Reading a minibinder interface on a MarR family regulator

An arginine near the end of a helix is the landmark of this site, offering a partner both a positive charge and a long flank to pack against. It belongs to the target, a MarR family transcriptional regulator from Sphingomonadales, and the binder is a helical protein of 66 residues. All structures here are computed, and every statement about binding comes from a calculation on the modelled interface rather than from a measurement.

Target sequence: MTQAAPNLDDLIANPEGPLAQFLCFSVYSTGLAFNRLYKPLLDRLGLTYLQYITLIALSRRDDQTVKELGEALFLESNTLTPLLKRLEASNLLTRRRDTADERVVRLALTAQGREVLREARCVPGEVLEATGMAVEELIALNDQLKVLRGNLQAGAR

Starting binder: DLRAALRSDDAAVRRAGAFSLMEGGYTFDEVEEFLDVIEDDDDPDIAAVRRTLRRTLREERERRRR

Predicted complex (target, then binder):
């Protein structure tokens, strides 16, 4: 065995070694863990994670434009358009052209969309339990993540 | 029932309810209604939710005035 430099095999074999200190990977893998957590909870409701957060966003600001929703969800139109079509086909939201500018599409929840969200109201509590963290800690973490994300977005243009 | 959860003698139940109010699909009118229920709760987690939601409501009111 050589001793002069860190052995690459040792770094790879330690699951906490080569990526444990990498903030960007911690953020990425935390996102994966949230998606895996949400999946069984949302499967009972017939929703994907993206569908779920779309309905949440529309519950808070009804009659948003597609552009506004894409910005709120950090989604490009090639991801957003098929998602909205599926939600419309399921009668969970409606899409309509803006009366003042036909190039603008506006979105609103249906009554059925609001009912699905009522059925989903147990989900946050189950997620909280799974985090094993205090609510105050989660709020503080989220505030720091929002600052970081905003800085990264400003740097990217 | 969120109101019953927020009034529970069990702090864990109240914390889960408060988290649901913050993270669930409640409208801003519903959030305003339920903030009154937790107005006097001294639990640090619930106080943090209350502060966060009041900030969110203030920002939404400012947006609507524009």
């Amino acid at each position: 065995m050589t001793q002069a430099a860190p052995n690459l095999d040792d770094l790879i074999a330690n699951p906490e070694g080569p990526l444990a200190q990498f903030l960007c990977f911690s953020v990425y893998s935390t996102g994966l863990a949230f998606n895996r957590l949400y999946k069984p909870l949302l499967d009972r409701l017939g929703l994907t994670y993206l569908q779920y957060i779309t309905l949440i966003a529309l519950s808070r600001r009804d009659d948003q434009t597609v552009k506004e929703l894409g910005e709120a969800l950090f989604l490009e139109s090639n991801t957003l358009t098929p998602l909205l079509k599926r939600l419309e086909a399921s009668n969970l939201l409606t899409r309509r052209r803006d009366t003042a500018d036909e190039r603008v599409v506006r979105l609103a929840l249906t009554a059925q969309g609001r009912e699905v969200l009522r059925e989903a109201r147990c989900v946050p509590g189950e997620v909280l339990e799974a985090t094993g963290m205090a609510v105050e800690e989660l709020i503080a973490l989220n505030d720091q993540l929002k600052v970081l994300r905003g800085n990264l977005q400003a740097g990217a243009r | 029932d969120l109101r019953a959860a927020l009034r529970s003698d069990d702090a864990a139940v109240r914390r889960a309810g408060a988290f649901s109010l913050m993270e669930g699909g409640y409208t801003f009118d519903e959030v305003e209604e339920f903030l009154d229920v937790i107005e006097d709760d001294d639990d640090p987690d619930i106080a943090a939710v209350r502060r966060t939601l009041r900030r969110t409501l203030r920002e939404e009111r400012e947006r609507r005035r524009r």

The landmark is target Arg60. Nearby lie target Arg61 and Arg121, while Pro124, Leu128, Val135, Leu138 and Ile139 form a hydrophobic patch that receives binder Phe19 and Met22. Each trial edits the baseline, the best binder so far, and is compared with it.

In trial 1, p.Thr27Ser seems not to matter for predicted binding. This binder loop residue grazes target Ser59 and Arg114 as threonine, and Ser59 and Arg60 as serine. The backbone of binder Tyr26 gains a hydrogen bond to target Arg60, with no evident benefit. The starting design remains the baseline.

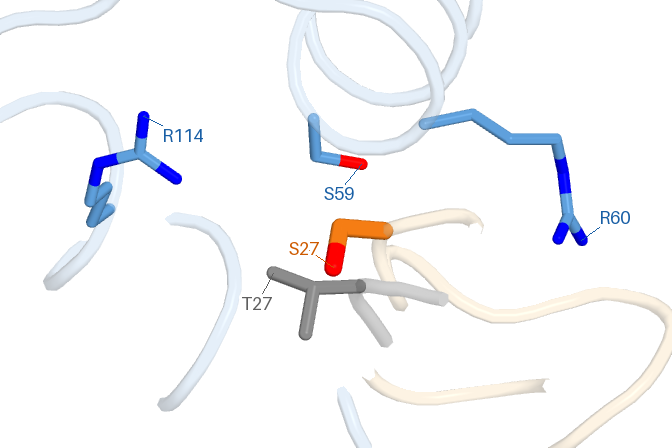
The p.Thr27Ser edit near target Ser59, Arg60 and Arg114, with the old side chain gray, the new one orange and target residues blue. Each close-up shows one of several predicted models, with close polar atoms joined by dashes; the text goes by what most predictions agree on, which may be fewer bonds.

Trial 2 combines p.Arg15Lys, p.Val49Thr and p.Arg63Tyr, and this mutant is expected to bind less avidly than the baseline. Binder positions 15 and 49 only skim the hydrophobic patch before and after, though threonine brings a polar group to it. Binder Tyr63 keeps the packing on target Arg61 and removes a pairing of like charges. The contacts do not explain the loss, and all three edits are dropped.

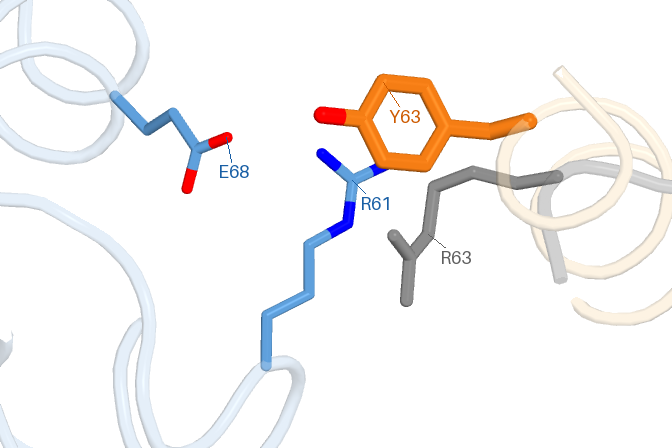
The p.Arg63Tyr edit with target Arg61 and Glu68.

For p.Ala48Tyr, in trial 3, the predicted outcome is a large loss. Binder Ala48, in helix 4, rests against target Glu136. With tyrosine there, the complex can no longer be modelled with confidence, which suggests too little room for a ring. Alanine stays.

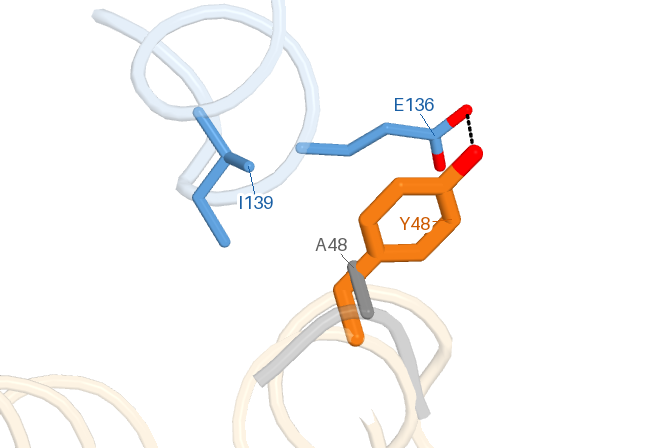
The p.Ala48Tyr edit with target Glu136 and Ile139.

Trial 4 makes p.Met22Leu, and the binder is predicted to bind no differently. Either side chain packs from helix 2 onto target Ile139, while the residue's backbone hydrogen bonds to target Arg60. Leucine, hydrophobic and similar in size, appears to do the same job, and the baseline keeps methionine.

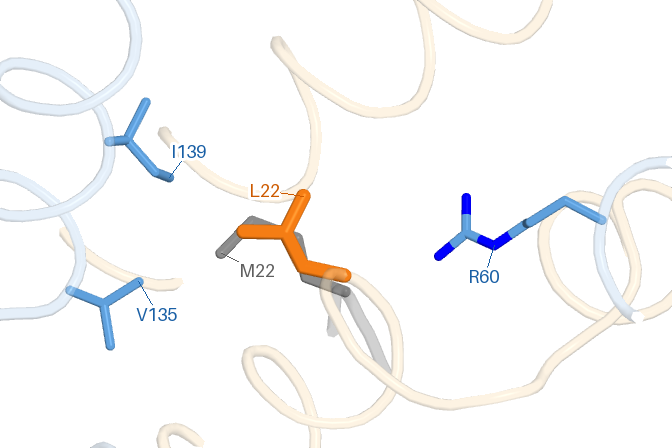
The p.Met22Leu edit with target Arg60, Val135 and Ile139.

Trial 5 brings together p.Ala16Arg, p.Phe28Pro and p.Val49Pro, and the prediction is better binding. In binder helix 2, Ala16 hardly reaches target Leu128, whereas Arg16 packs on target Gly125 and Glu129, hydrogen bonds to the Gly125 backbone and forms a salt bridge with Glu129. Binder Pro28, in helix 3, packs on target Arg60 as phenylalanine did. Binder Pro49, in helix 4, settles onto target Val135 and Ile139, which valine only brushed. Elsewhere, the binder's Glu23 backbone gains a hydrogen bond to target Arg60, and its Arg55 loses a salt bridge to target Asp143. This trial alone cannot divide the credit, and all three edits enter the baseline.

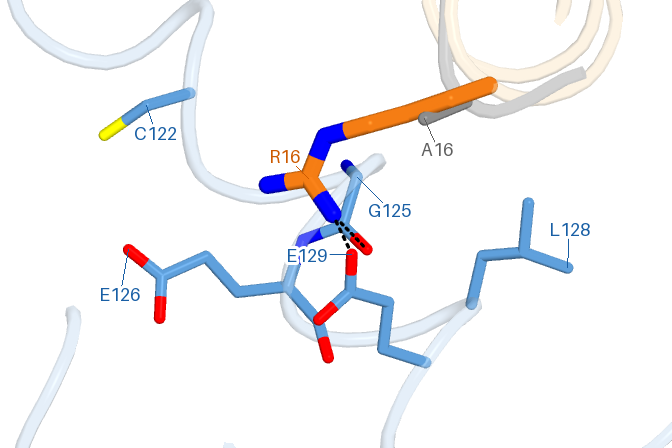
The p.Ala16Arg edit with target Gly125, Leu128 and Glu129.

Trial 6 repeats p.Thr27Ser on the new baseline, where it seems to have no real effect on computed binding. Both side chains make only glancing contact with target Ser59, so threonine's extra methyl group probably contributes little. The edit is not kept.

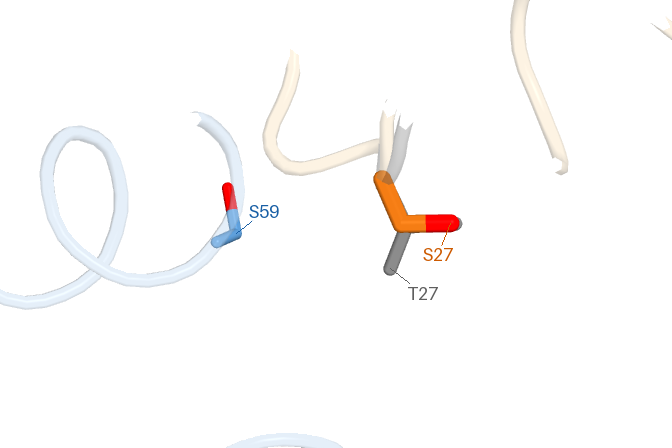
The p.Thr27Ser edit beside target Ser59.

The p.Arg63Trp mutant of trial 7 is predicted to bind more avidly than the baseline. Binder Arg63, near the end of helix 4, packs on target Arg61 but sets one positive charge beside another. Tryptophan retains that packing, extends it to target Gln64 and Glu68, and hydrogen bonds to Glu68. A broad, neutral ring with an NH donor plausibly suits a surface bearing both charges. Trp63 joins the baseline.

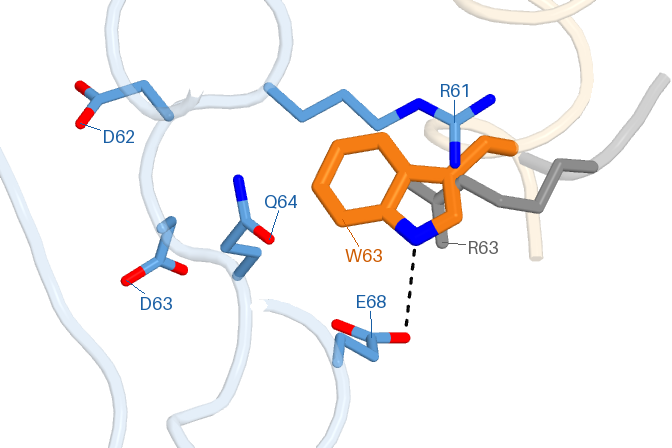
The p.Arg63Trp edit with target Arg61, Gln64 and Glu68.

For trial 8, with p.Thr27Ser, p.Pro28Tyr and p.Trp63Arg, the computed outcome is a loss. Binder Ser27 stays peripheral, and Tyr28 packs on target Arg60 and adds a hydrogen bond between the two backbones. Binder Arg63 gives up target Gln64 and Glu68 and again faces the like charge of Arg61. Undoing trial 7 is a likely cost, though position 28 may share the blame. The baseline stands.

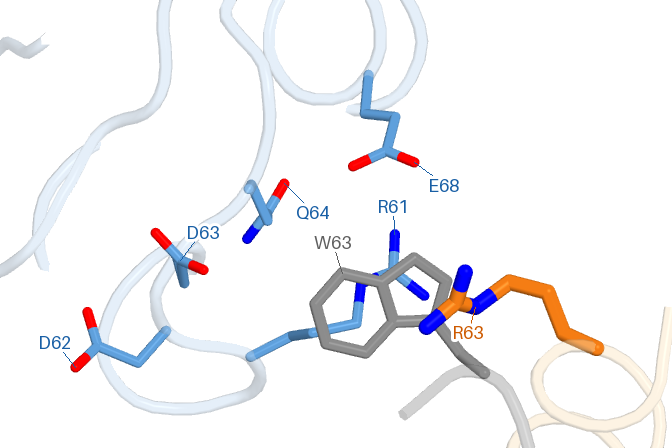
The p.Trp63Arg edit with target Arg61, Gln64 and Glu68.

Trial 9 introduces p.Gly25Phe, p.Tyr26Val and p.Trp63Lys, which together make predicted binding far worse. In the binder loop, Phe25 keeps glycine's backbone hydrogen bond to target Arg121 and adds packing on target Ser59, Arg114, Leu117 and Arg118. However, Val26 loses most of tyrosine's contact with Arg121, and Lys63 finds no stable partner. Binder Pro28 and Pro49 also slip off target Arg60 and Ile139, respectively. New packing in one place evidently need not offset losses elsewhere, and none of the edits is retained.

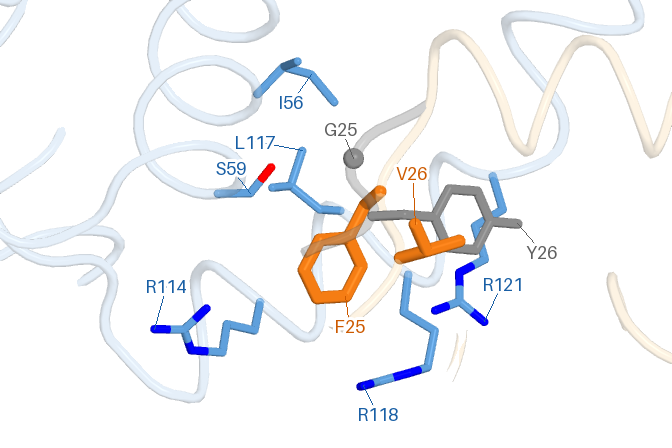
The p.Gly25Phe and p.Tyr26Val edits with target Ser59, Arg114, Leu117, Arg118 and Arg121.

Trial 10 is p.Ala48Glu, and the prediction is weaker binding. Glutamate still packs on target Glu136, as alanine does, but brings a negative charge next to it. Together with trial 3, this suggests that binder position 48 is best left small and uncharged, as it remains.

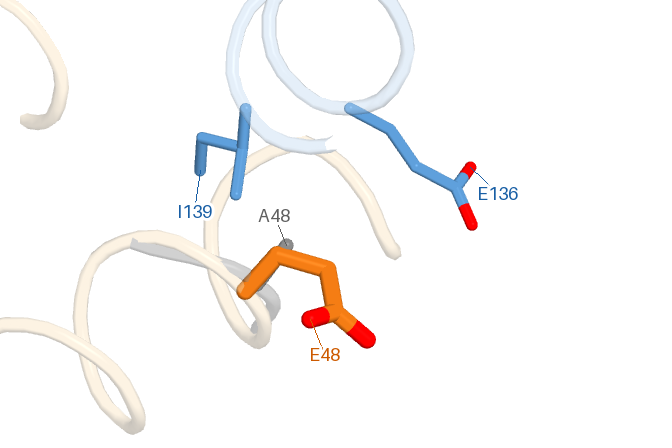
The p.Ala48Glu edit with target Glu136 and Ile139.

In trial 11, p.Pro28Tyr on its own seems to hurt predicted binding. Both residues pack on target Arg60, yet binder Trp63 loses its packing on target Gln64 and its hydrogen bond to Glu68. Perhaps the compact, rigid proline helps helix 3 sit in a way that lets helix 4 reach those partners. Proline is retained.

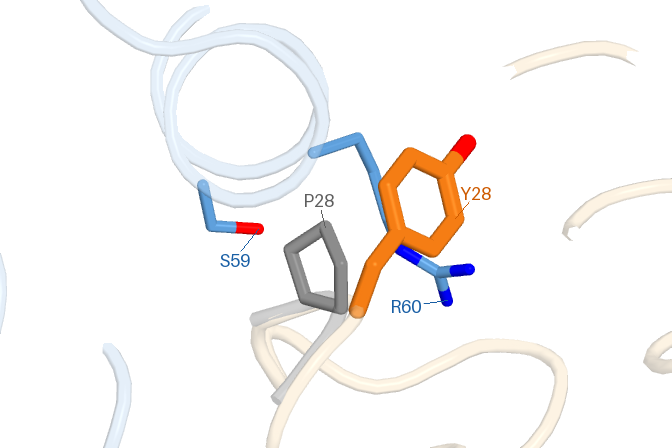
The p.Pro28Tyr edit with target Ser59 and Arg60.

The p.Tyr26Phe mutant of trial 12 is expected to bind about as well as the baseline. Both rings pack from the binder loop onto target Arg121, and aromatic faces are common partners for arginine. The hydroxyl appears dispensable, but with nothing gained, tyrosine stays.

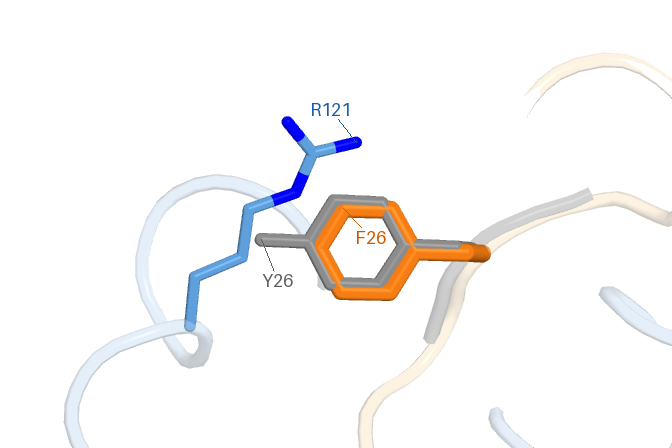
The p.Tyr26Phe edit beside target Arg121.

In trial 13, the predicted result of p.Gly24Ala is a severe loss. Binder Gly24, in the loop after helix 2, hydrogen bonds through its backbone to target Arg60, and the alanine variant yields no reliable bound arrangement. Glycine fits tight spaces and allows backbone angles that other residues resist, and either property could matter here. The edit is discarded.

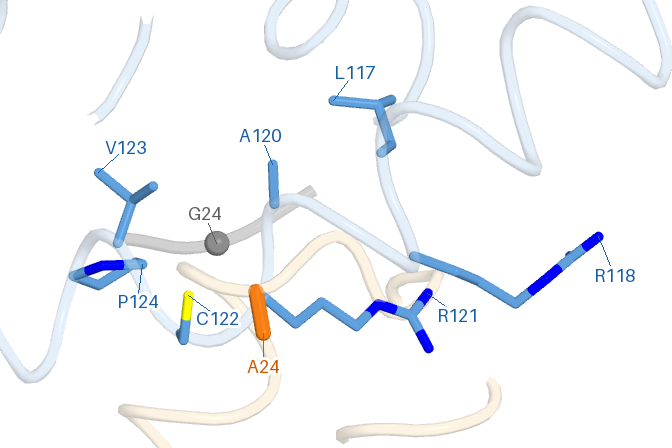
The p.Gly24Ala variant laid onto the earlier design's pose, with target Leu117, Arg121 and Pro124.

Trial 14 applies p.Phe19Tyr, p.Glu23Ser and p.Asp45Asn, leaving predicted binding essentially unchanged. Binder Tyr19 covers target Pro124, Leu128, Val135 and Leu138 just as phenylalanine does, while Ser23 lacks glutamate's packing on Pro124. In a binder loop, Asn45 preserves aspartate's hydrogen bonds to the backbone of target Val135 and Glu136, shedding both the like charge near Glu136 and the packing on Val135. Small effects may cancel, and the baseline does not change.

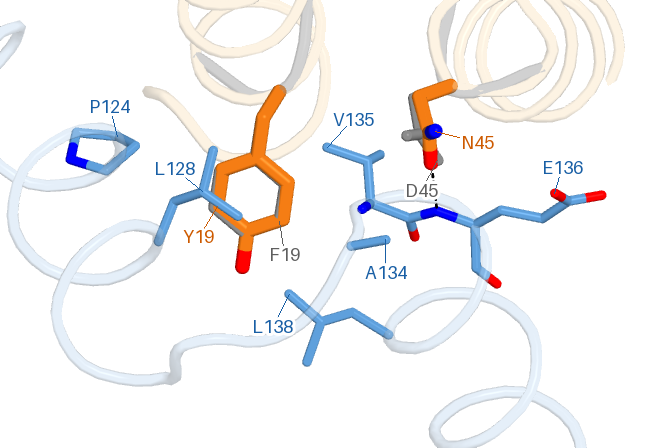
The p.Phe19Tyr and p.Asp45Asn edits with target Pro124, Leu128, Val135, Glu136 and Leu138.

Trial 15 tests p.Glu59Trp, and the prediction is much worse binding. Binder Glu59, in helix 4, has only marginal contact with target Arg61, yet tryptophan leaves the placement of the binder uncertain. So slight a contact does not explain the result, although added bulk or the lost negative charge might. Glutamate stays.

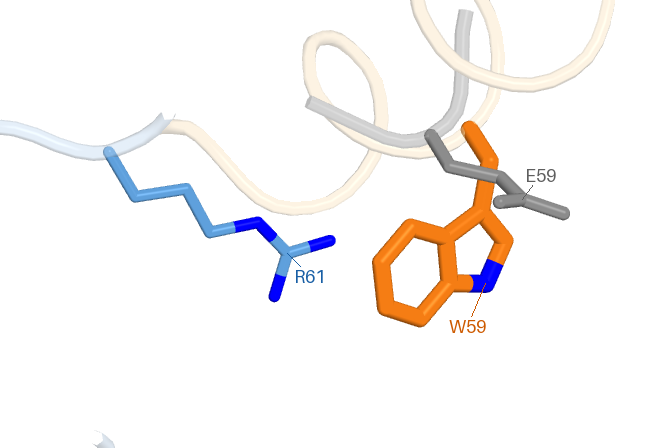
The p.Glu59Trp variant laid onto the earlier design's pose, beside target Arg61.

In trial 16, p.Arg16Ala, p.Pro28Leu and p.Trp63Arg together seem to hurt modelled binding badly. Binder Ala16 surrenders the hydrogen bond to target Gly125 and the salt bridge to Glu129, and Arg63 trades target Gln64 and Glu68 for a like charge at Arg61. Binder Leu28 still packs on target Arg60. Weakening two separate anchors probably accounts for the size of the drop, and the edits are set aside.

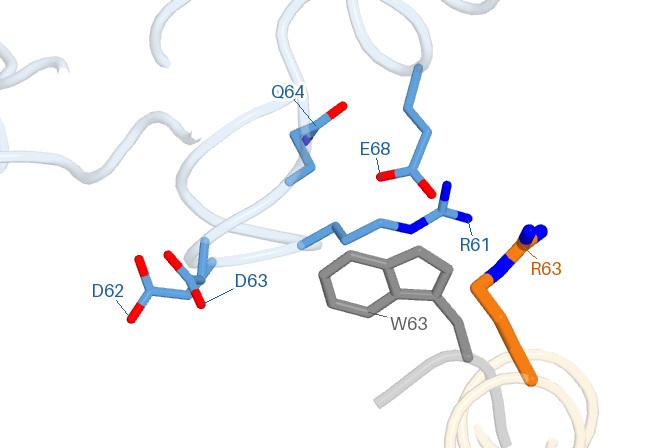
The p.Trp63Arg edit with target Arg61, Gln64 and Glu68.

The p.Arg16His mutant of trial 17 is predicted to bind less avidly than the baseline. Histidine packs on target Gly125, Leu128 and Glu129 and hydrogen bonds to Glu129, but it lacks the salt bridge and the bond to the Gly125 backbone. This single edit supports a role for arginine's charge and reach, and binder Arg16 is kept.

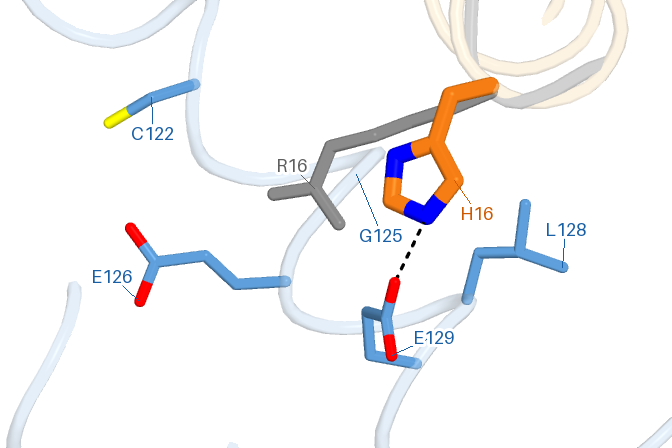
The p.Arg16His edit with target Gly125, Leu128 and Glu129.

For p.Pro44Lys, in trial 18, the computed outcome is a wash. Proline in this binder loop scarcely meets target Glu136. Lysine packs against it but forms no salt bridge, so an opposite charge nearby is apparently not enough. The baseline keeps proline.

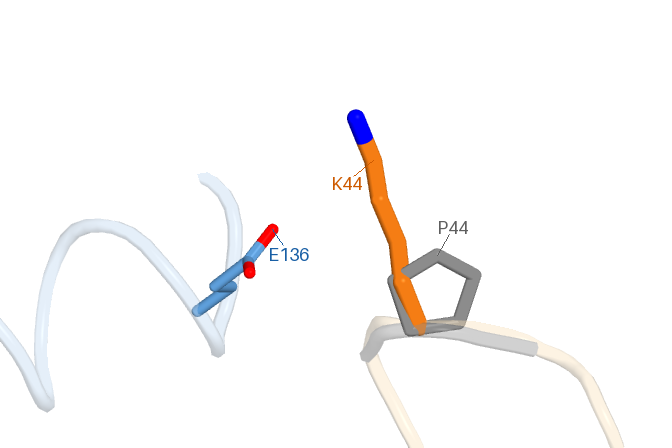
The p.Pro44Lys edit beside target Glu136.

Trial 19 makes p.Glu23Gln, with no appreciable change in predicted binding. Both side chains pack from binder helix 2 onto target Pro124, so the charge seems unimportant. The edit is not carried forward.

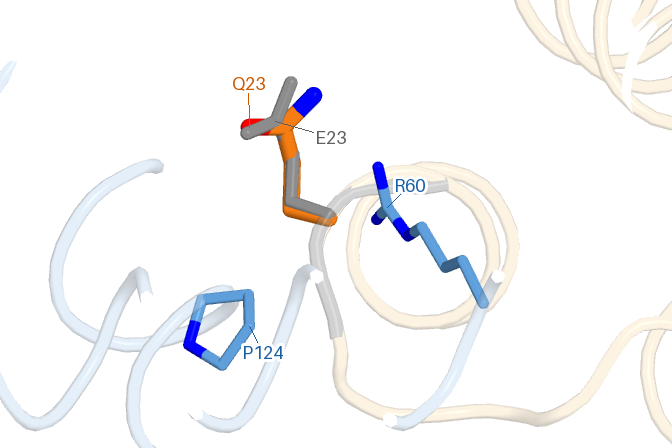
The p.Glu23Gln edit with target Arg60 and Pro124.

The best design overall is that of trial 7, carrying p.Ala16Arg, p.Phe28Pro, p.Val49Pro and p.Arg63Trp. It is predicted to bind better than the starting design, and its interface is modelled with confidence.

Final binder: DLRAALRSDDAAVRRRGAFSLMEGGYTPDEVEEFLDVIEDDDDPDIAAPRRTLRRTLREEREWRRR

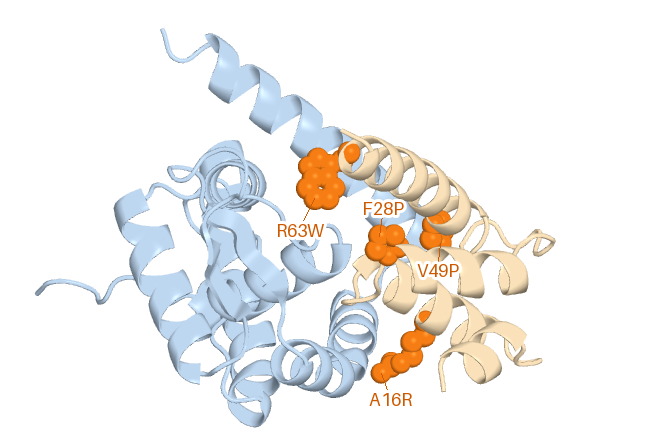
The whole final complex, with the target pale blue, the binder pale orange and the side chains that differ from the start shown as orange spheres.

The predictions favor a hydrophobic center with anchors around it. The target's nonpolar patch takes an aromatic ring at binder position 19, methionine or leucine at 22, and proline at 49, although that proline is never tested alone. Binder position 16 does best with arginine, reaching target Gly125 and Glu129, and position 63 with tryptophan, spanning target Arg61, Gln64 and Glu68. Around target Arg60 and Arg121, the models favor glycine at binder position 24, an aromatic ring at 26 and proline over tyrosine at 28. Binder positions 23, 27 and 44 tolerate the changes tried. The predictions disfavor a bulky or acidic residue at binder position 48, tryptophan at 59, a positive charge at 63, and even a methyl group added to Gly24.